# Side-chain replacements in a minibinder against 6,7-dimethyl-8-ribityllumazine synthase

The target is a bacterial 6,7-dimethyl-8-ribityllumazine synthase.

Target sequence: MAKVLQGRPRGEGVRVGIACARFNEFITKELLRGCVDELERHGVLPEAITVAWVPGSWELPLVCERLAASEAIDAVIALGCVIRGATAHFDYVAGEAAKGVAAASARTGKPVIFGVLTTDTIEQAVERAGTKAGNKGRDAAVAALEMVDLLEDLPE

Starting binder sequence: GDLIEDDPNDPNKLSISYVIFDNLEQFYEFLRDLFKLQKENPEIKMDVYSGPRKDGKGMVLILKILKDLMSEEDVEKAKELIREILKKYQ

The predicted pose of the binder on its target:
Amino acid sequence: MAKVLQGRPRGEGVRVGIACARFNEFITKELLRGCVDELERHGVLPEAITVAWVPGSWELPLVCERLAASEAIDAVIALGCVIRGATAHFDYVAGEAAKGVAAASARTGKPVIFGVLTTDTIEQAVERAGTKAGNKGRDAAVAALEMVDLLEDLPE
Amino acid sequence: GDLIEDDPNDPNKLSISYVIFDNLEQFYEFLRDLFKLQKENPEIKMDVYSGPRKDGKGMVLILKILKDLMSEEDVEKAKELIREILKKYQ
Repeated sequence: MAKVLQGRPRGEGVRVGIACARFNEFITKELLRGCVDELERHGVLPEAITVAWVPGSWELPLVCERLAASEAIDAVIALGCVIRGATAHFDYVAGEAAKGVAAASARTGKPVIFGVLTTDTIEQAVERAGTKAGNKGRDAAVAALEMVDLLEDLPE
Repeated sequence: GDLIEDDPNDPNKLSISYVIFDNLEQFYEFLRDLFKLQKENPEIKMDVYSGPRKDGKGMVLILKILKDLMSEEDVEKAKELIREILKKYQ
């Protein structure tokens, strides 16, 4: 049986920055709610969570990099919602946001989690924001804590 | 590795928790392949997360397959397609 390295989502002592996009706010506010609740359930203290609202997913990389550059933050989570038909340049916005968040992570040396819903329809986004298909904000919180733990254990 | 296993942190998912890329360009190409896979196979539900390698020389990726949102047949299809993409970067 192969040995698998995976992080454990332990939040004690972890300080988290969250950048949350207002575009499609009905959905992104629920991503944020799930994200914060999940972080707290894993031991992240409320005072260790910093939230910054931005206009849309296009603006996420800039704010994520500023949060990640802070010595007071261990991991960053980007939350947003990009829906094909509702966003004029869906593939472009989704792709550039993802690339920008990854670049911010690489430049700062900290996990920056891409917790942005990219769906074909608003119904699919609603399903992933706390209804029958879970909450991507909760999943992003778990992923952030997993990455913090995993990166500590990775061989160099 | 080639490790697509049950996610120990969520029984409703499969996880590829350890895919290493040597540089951002290679990582971006992988993301592009995944977006294309999802566009061509809308029944496949997956999330992608990443972070920097500790040595500063690239990226680590976690890919999660949301098996509770998919049939067993579609889960196996997703595993095969993702393995094919991964071969391009090994």

All structures and binding outcomes described here are computed predictions, not measurements.

## Step 1: N9E/S17G

The starting sequence is the first working design. Its loop residue Asn9, replaced by glutamate, hydrogen-bonds to the target's Gly7 backbone and Glu146 and rests against target Pro9. Binder Ser17, replaced by glycine, hydrogen-bonds to target Gln6.

The variant ranks worse and is dropped, with no reliable binding pose. Glutamate probably repels Glu146, while glycine removes a hydroxyl and may loosen the loop.

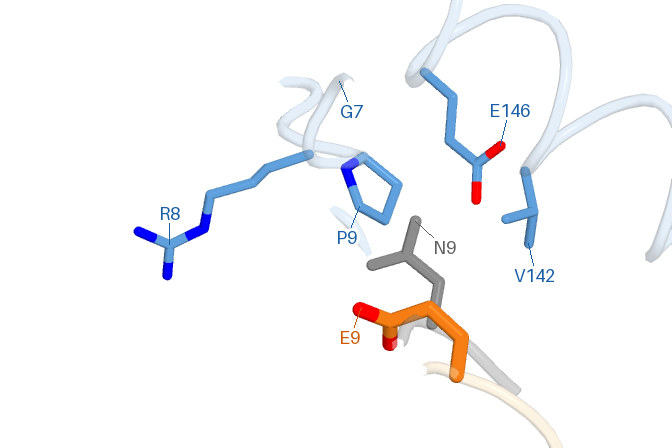
N9E, with the old side chain in gray, the new one in orange, and target residues including Gly7, Pro9 and Glu146 in blue. Throughout, dashed lines are the polar contacts of just the one model drawn; a bond that most other predictions lack is treated as absent in the text.

## Step 2: L24Y/I62K

Leu24, in the binder's first helix, lies against target Ala106 and becomes tyrosine. Ile62, in its third strand, lies against target Met147 and becomes lysine.

This pair also ranks worse, leaving the working design unchanged. The complex is too uncertain to show new contacts, but tyrosine may be too bulky beside Ala106, and lysine would bring a charge against nonpolar Met147.

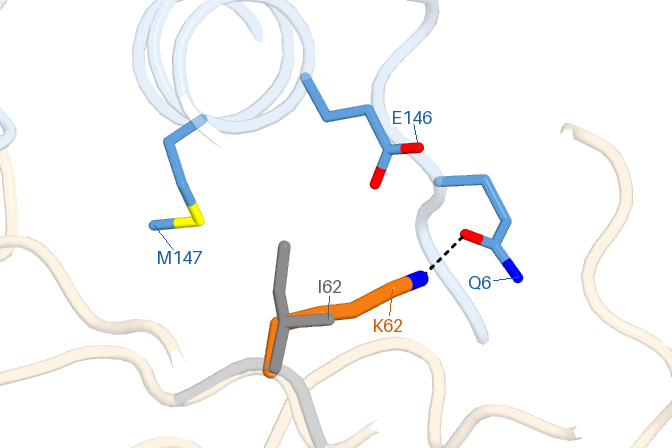
I62K with target Gln6, Glu146 and Met147.

## Step 3: F35M/S50V

Methionine replaces the binder's first-helix Phe35, which grazes target Gly95 and Ala98. Valine replaces its second-strand Ser50, in light contact with target Val112, Ile113 and Met147.

The result ranks worse, and neither replacement is kept. No dependable pose emerges, and the faint original contacts do not explain the loss.

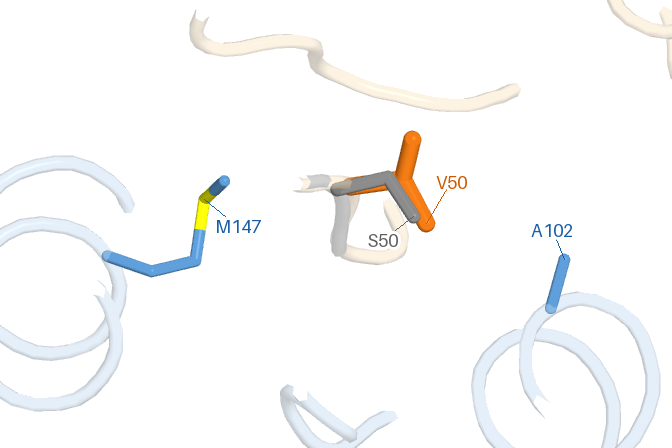
S50V with target Ala102 and Met147.

## Step 4: K45R/R53Y

In the binder's second strand, Lys45 becomes arginine and Arg53 becomes tyrosine. Neither original residue touches the target consistently.

The variant ranks better and becomes the working design. Arg45 only brushes target Gln124, Glu127 and Arg128, whereas Tyr53 settles against target Leu154. Binder Tyr18 leaves Leu154 for target Gln6, Leu150 and a hydrogen bond to the Gly7 backbone. Binder Ser17 loses its hydrogen bond to Gln6, and binder Pro52 its contact with target Ser105. A ring plausibly suits Leu154 better than a charged side chain does, although the two replacements cannot be separated.

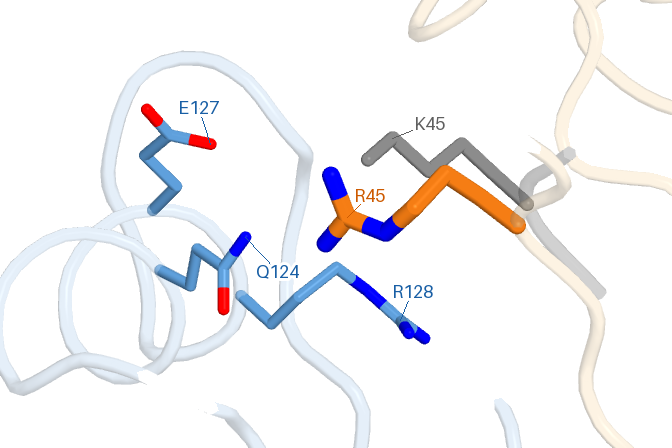
K45R with target Gln124, Glu127 and Arg128.

## Step 5: P42T/Y53F

The binder's loop residue Pro42, which just reaches target Asp120, becomes threonine. Its Tyr53, against target Leu154, becomes phenylalanine.

The ranking is about the same, and the working design stands. Thr42 still skims Asp120 and Phe53 still meets Leu154, suggesting that this contact needs no hydroxyl. Elsewhere, binder Val60 loses contact with Leu154, and binder Asp10 is no longer near the like charge of target Asp139.

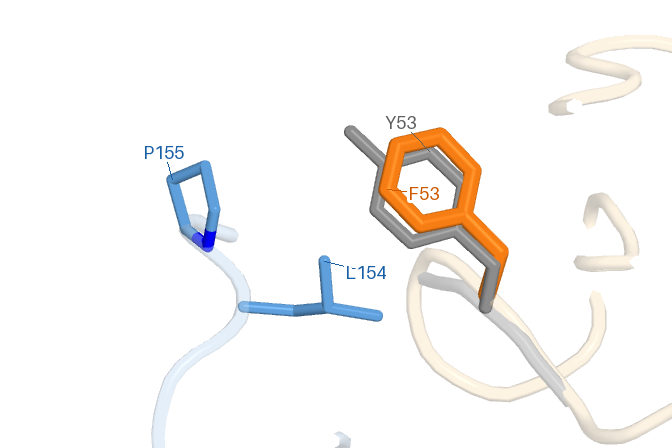
Y53F with target Leu154 and Pro155.

## Step 6: P42V/G56S

Binder Pro42, at the edge of target Asp120, now becomes valine. Serine replaces binder Gly56, a loop residue lightly touching target Ala106.

This variant ranks far worse and is discarded, with no trustworthy pose. Since position 42 accepts the similarly shaped threonine, suspicion falls on position 56, where the loop may need glycine's small size or backbone freedom. Valine could still contribute.

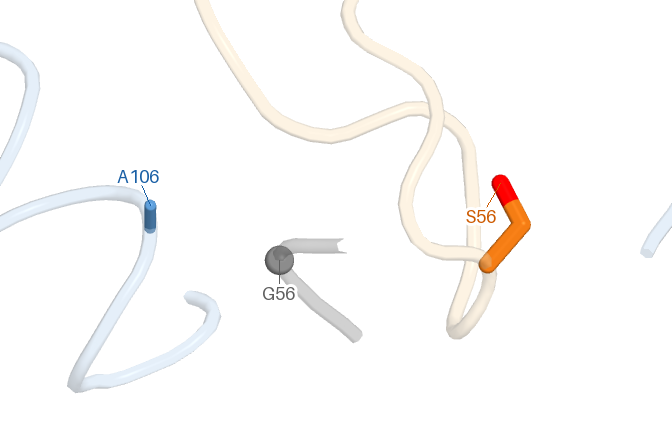
G56S beside target Ala106, with the variant laid onto the earlier design's pose.

## Step 7: P52D/Q90E

Pro52, in the binder's second strand, nestles among target Gly109, Lys110, Pro111 and Leu151 and becomes aspartate. The binder's terminal Gln90, without a lasting target contact, becomes glutamate.

Far worse in rank, the pair is set aside. Its placement on the target is uncertain. A likely cause is the cost of stripping water from a carboxylate in the largely nonpolar niche that proline fills.

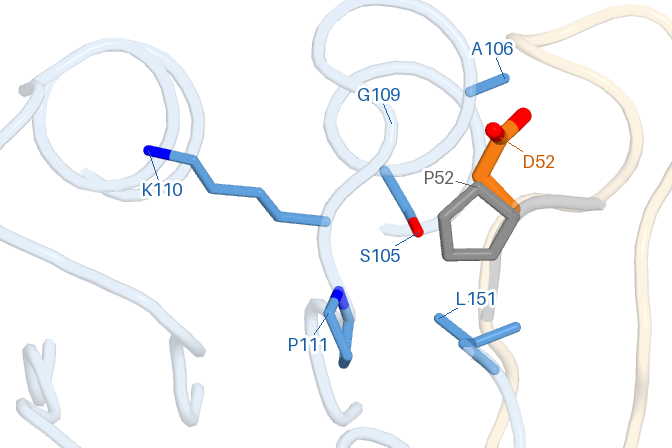
P52D with target Gly109, Lys110, Pro111 and Leu151.

## Step 8: F35R/M46F

Arginine replaces binder Phe35, which grazes target Ala98. Phenylalanine replaces the binder's second-strand Met46, which has no persistent target contact.

The design ranks far better, and both replacements are carried forward. The contacts do not explain why: Arg35 only skims target Gly95 and Ala98, and Phe46 makes no regular contact. An effect on the binder's own fold is possible, but neither replacement can be credited alone.

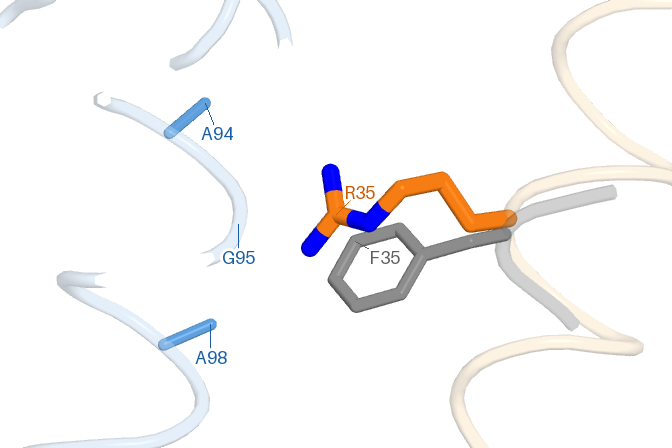
F35R with target Ala94, Gly95 and Ala98.

## Step 9: E5H/D55H

Two acidic loop residues of the binder become histidine. Glu5 has no stable partner on the target, while Asp55 lightly touches target Ala106 and Glu156.

This combination ranks better and takes over as the working design. His55 hydrogen-bonds to Glu156, and His5 brushes target Val4 and Gln6. In the binder's first helix, Leu24 gains contact with target Ala102 and Ala103, and Tyr28 regains a hydrogen bond to the target's Lys99 backbone. Offering Glu156 a donor in place of a like charge probably helps, though His5 may share the credit.

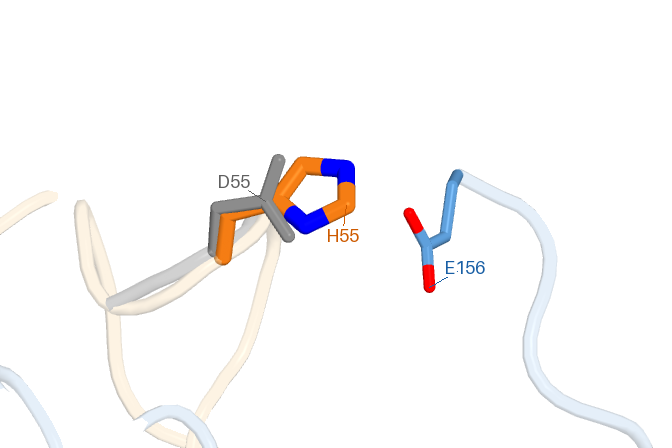
D55H with target Glu156.

## Step 10: L24N/I62Y

Binder Leu24, now lying across target Ala102, Ala103 and Ala106, becomes asparagine. Binder Ile62, against target Met147, becomes tyrosine.

The variant ranks far worse and is not kept. Tyr62 retains Met147 and adds a hydrogen bond to target Glu146, but Asn24 merely grazes Ala106. Binder Tyr18 gains contacts with target Gln6 and Gly7, while binder Asn9 and Tyr28 lose their bonds to the target backbone and binder Tyr49 loses target Phe114. Short, polar asparagine probably covers the alanines poorly, and the larger residue at 62 may disturb neighbouring contacts.

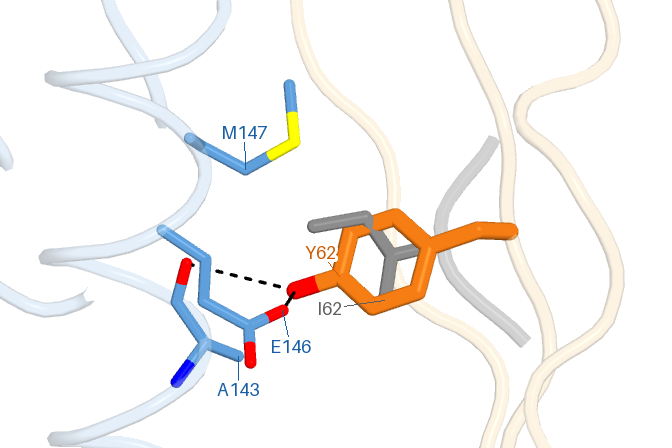
I62Y with target Ala143, Glu146 and Met147.

## Step 11: R35Y/Y53H

Tyrosine replaces binder Arg35, which just reaches target Gly95, and histidine replaces binder Tyr53, which rests on target Leu154.

The pair ranks worse, so Arg35 and Tyr53 stay. Yet Tyr35 hydrogen-bonds to target Arg84 and Asp91, and His53 keeps the Leu154 contact. These contacts leave the decline unexplained, although histidine may be too polar a partner for leucine, or arginine may serve the binder's helix better.

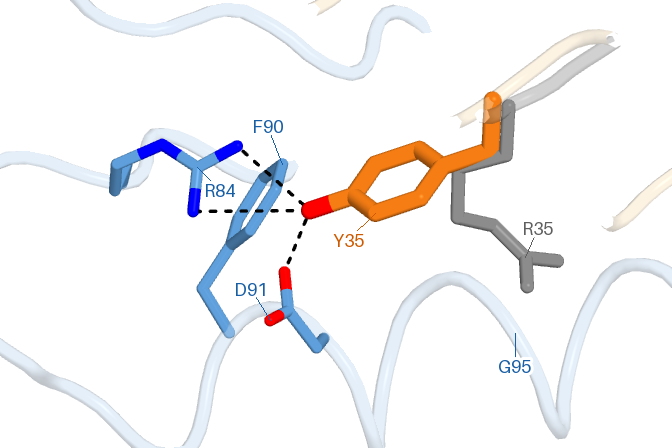
R35Y with target Arg84, Phe90, Asp91 and Gly95.

## Step 12: N9A/P52I

Alanine replaces binder Asn9, which bonds to target Gly7 and Glu146 and touches Pro9. Isoleucine replaces binder Pro52 in its niche among target Gly109, Lys110, Pro111 and Leu151.

The outcome is a far worse rank, and the working design is retained. No convincing pose is predicted. Alanine cannot make asparagine's side-chain hydrogen bonds, and isoleucine, though nonpolar, lacks proline's compact ring; either loss could be responsible.

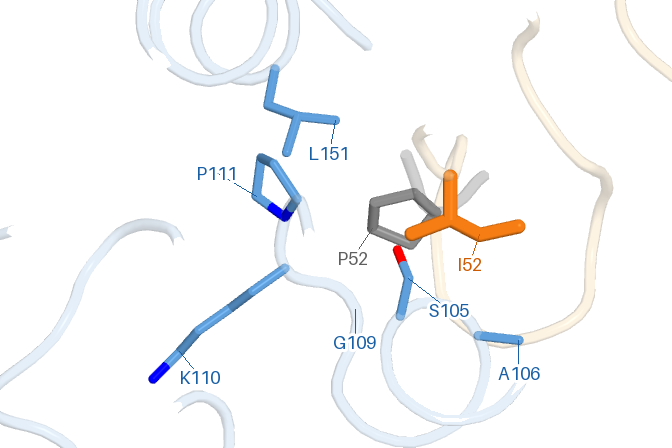
P52I with target Gly109, Lys110, Pro111 and Leu151.

## Step 13: G51S/G56R

The binder's second-strand Gly51, in slight contact with target Ser105 and Met147, becomes serine. Its loop residue Gly56, which skims target Ala106, becomes arginine.

This design ranks far worse and is dropped, its position on the target unresolved. Added side chains may crowd the interface or strain the backbone. Both variants lacking Gly56 fare badly, although neither isolates that position.

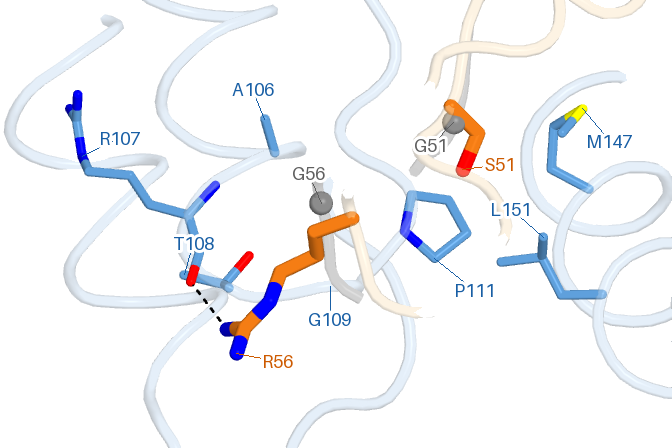
G51S/G56R with target residues including Ala106, Pro111, Met147 and Leu151.

## Step 14: Y28F/M59Y

Binder Tyr28, which leans on target Lys99 and hydrogen-bonds to its backbone, becomes phenylalanine. Met59, in the binder's third strand and against target Ala102, becomes tyrosine.

Together they rank far worse, and neither is adopted. Without a reliable pose, the cause is an inference: phenylalanine lacks the bonding hydroxyl, and a rigid tyrosine may not fit where flexible methionine does.

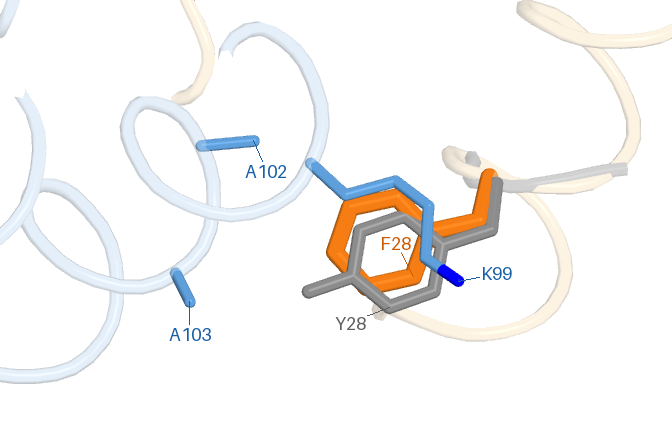
Y28F with target Lys99, Ala102 and Ala103, the variant laid onto the earlier design's pose.

## Step 15: N9H/Y49V

Histidine replaces binder Asn9, the partner of target Gly7, Pro9 and Glu146. Valine replaces the binder's second-strand Tyr49, which sits against target Ile113, Phe114, Ala140 and Ala143.

The variant ranks far worse and is discarded, with no well-defined complex. Valine is probably too short to span the hydrophobic surface beneath tyrosine, and histidine may not reproduce asparagine's bonding geometry.

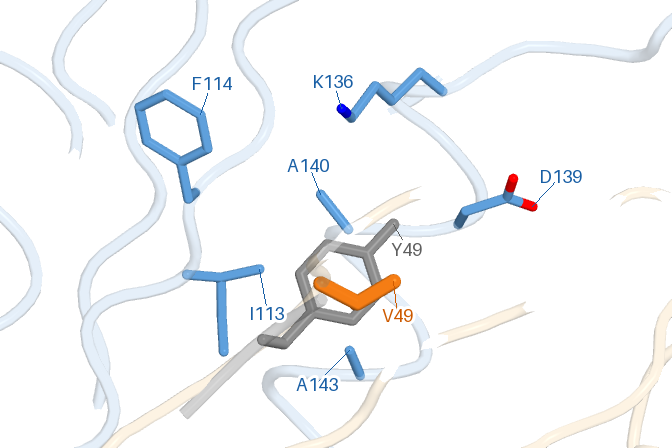
Y49V with target residues including Ile113, Phe114, Ala140 and Ala143.

## The design carrying E5H/F35R/K45R/M46F/R53Y/D55H

The best design overall combines steps 4, 8 and 9. It ranks far better than the start, and its interface is predicted with confidence.

Final binder sequence: GDLIHDDPNDPNKLSISYVIFDNLEQFYEFLRDLRKLQKENPEIRFDVYSGPYKHGKGMVLILKILKDLMSEEDVEKAKELIREILKKYQ

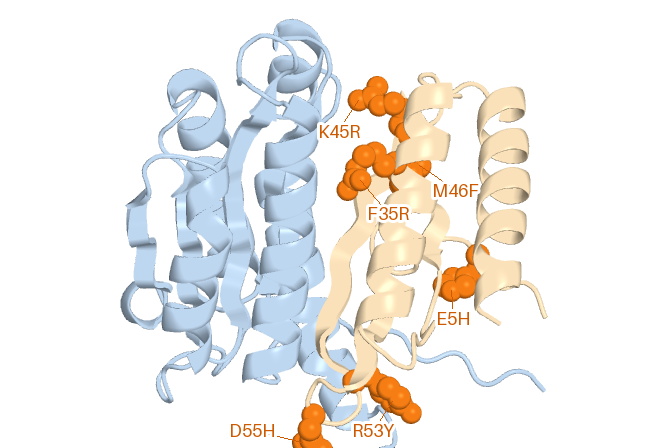
The final complex, with the target in pale blue, the binder in pale orange, and side chains that differ from the start as orange spheres.

The predictions favor a close-fitting, largely nonpolar interface. The binder's second strand supplies aromatic Tyr49 for the surface around target Ile113 and Phe114, compact Pro52 for the niche by target Pro111, and tyrosine or phenylalanine at 53 for target Leu154. Binder Leu24, Phe27 and Met59 cover the target's alanine-rich helix, while binder Val60 and Ile62 meet target Met147.

Around this core, they favor hydrogen-bond donors: binder Asn9 for target Gly7 and Glu146, Tyr28 for the target's Lys99 backbone, and His55 for target Glu156. Modelled salt bridges, whose binder residues are never varied, join Lys13 to target Asp139, Asp47 to target Arg128 and Lys136, and Lys64 to target Glu146. Binder Arg35 and Phe46 are favored as a pair despite scant contact.

Because all replacements come in pairs, the warnings are tentative. The predictions disfavor replacing binder Asn9 or Pro52, adding side chains at Gly51 or Gly56, shrinking Tyr49, removing the Tyr28 hydroxyl, and putting bulkier or more polar residues at 24, 59 or 62. They favor preserving the fit of these positions over adding a hydrogen bond at its expense.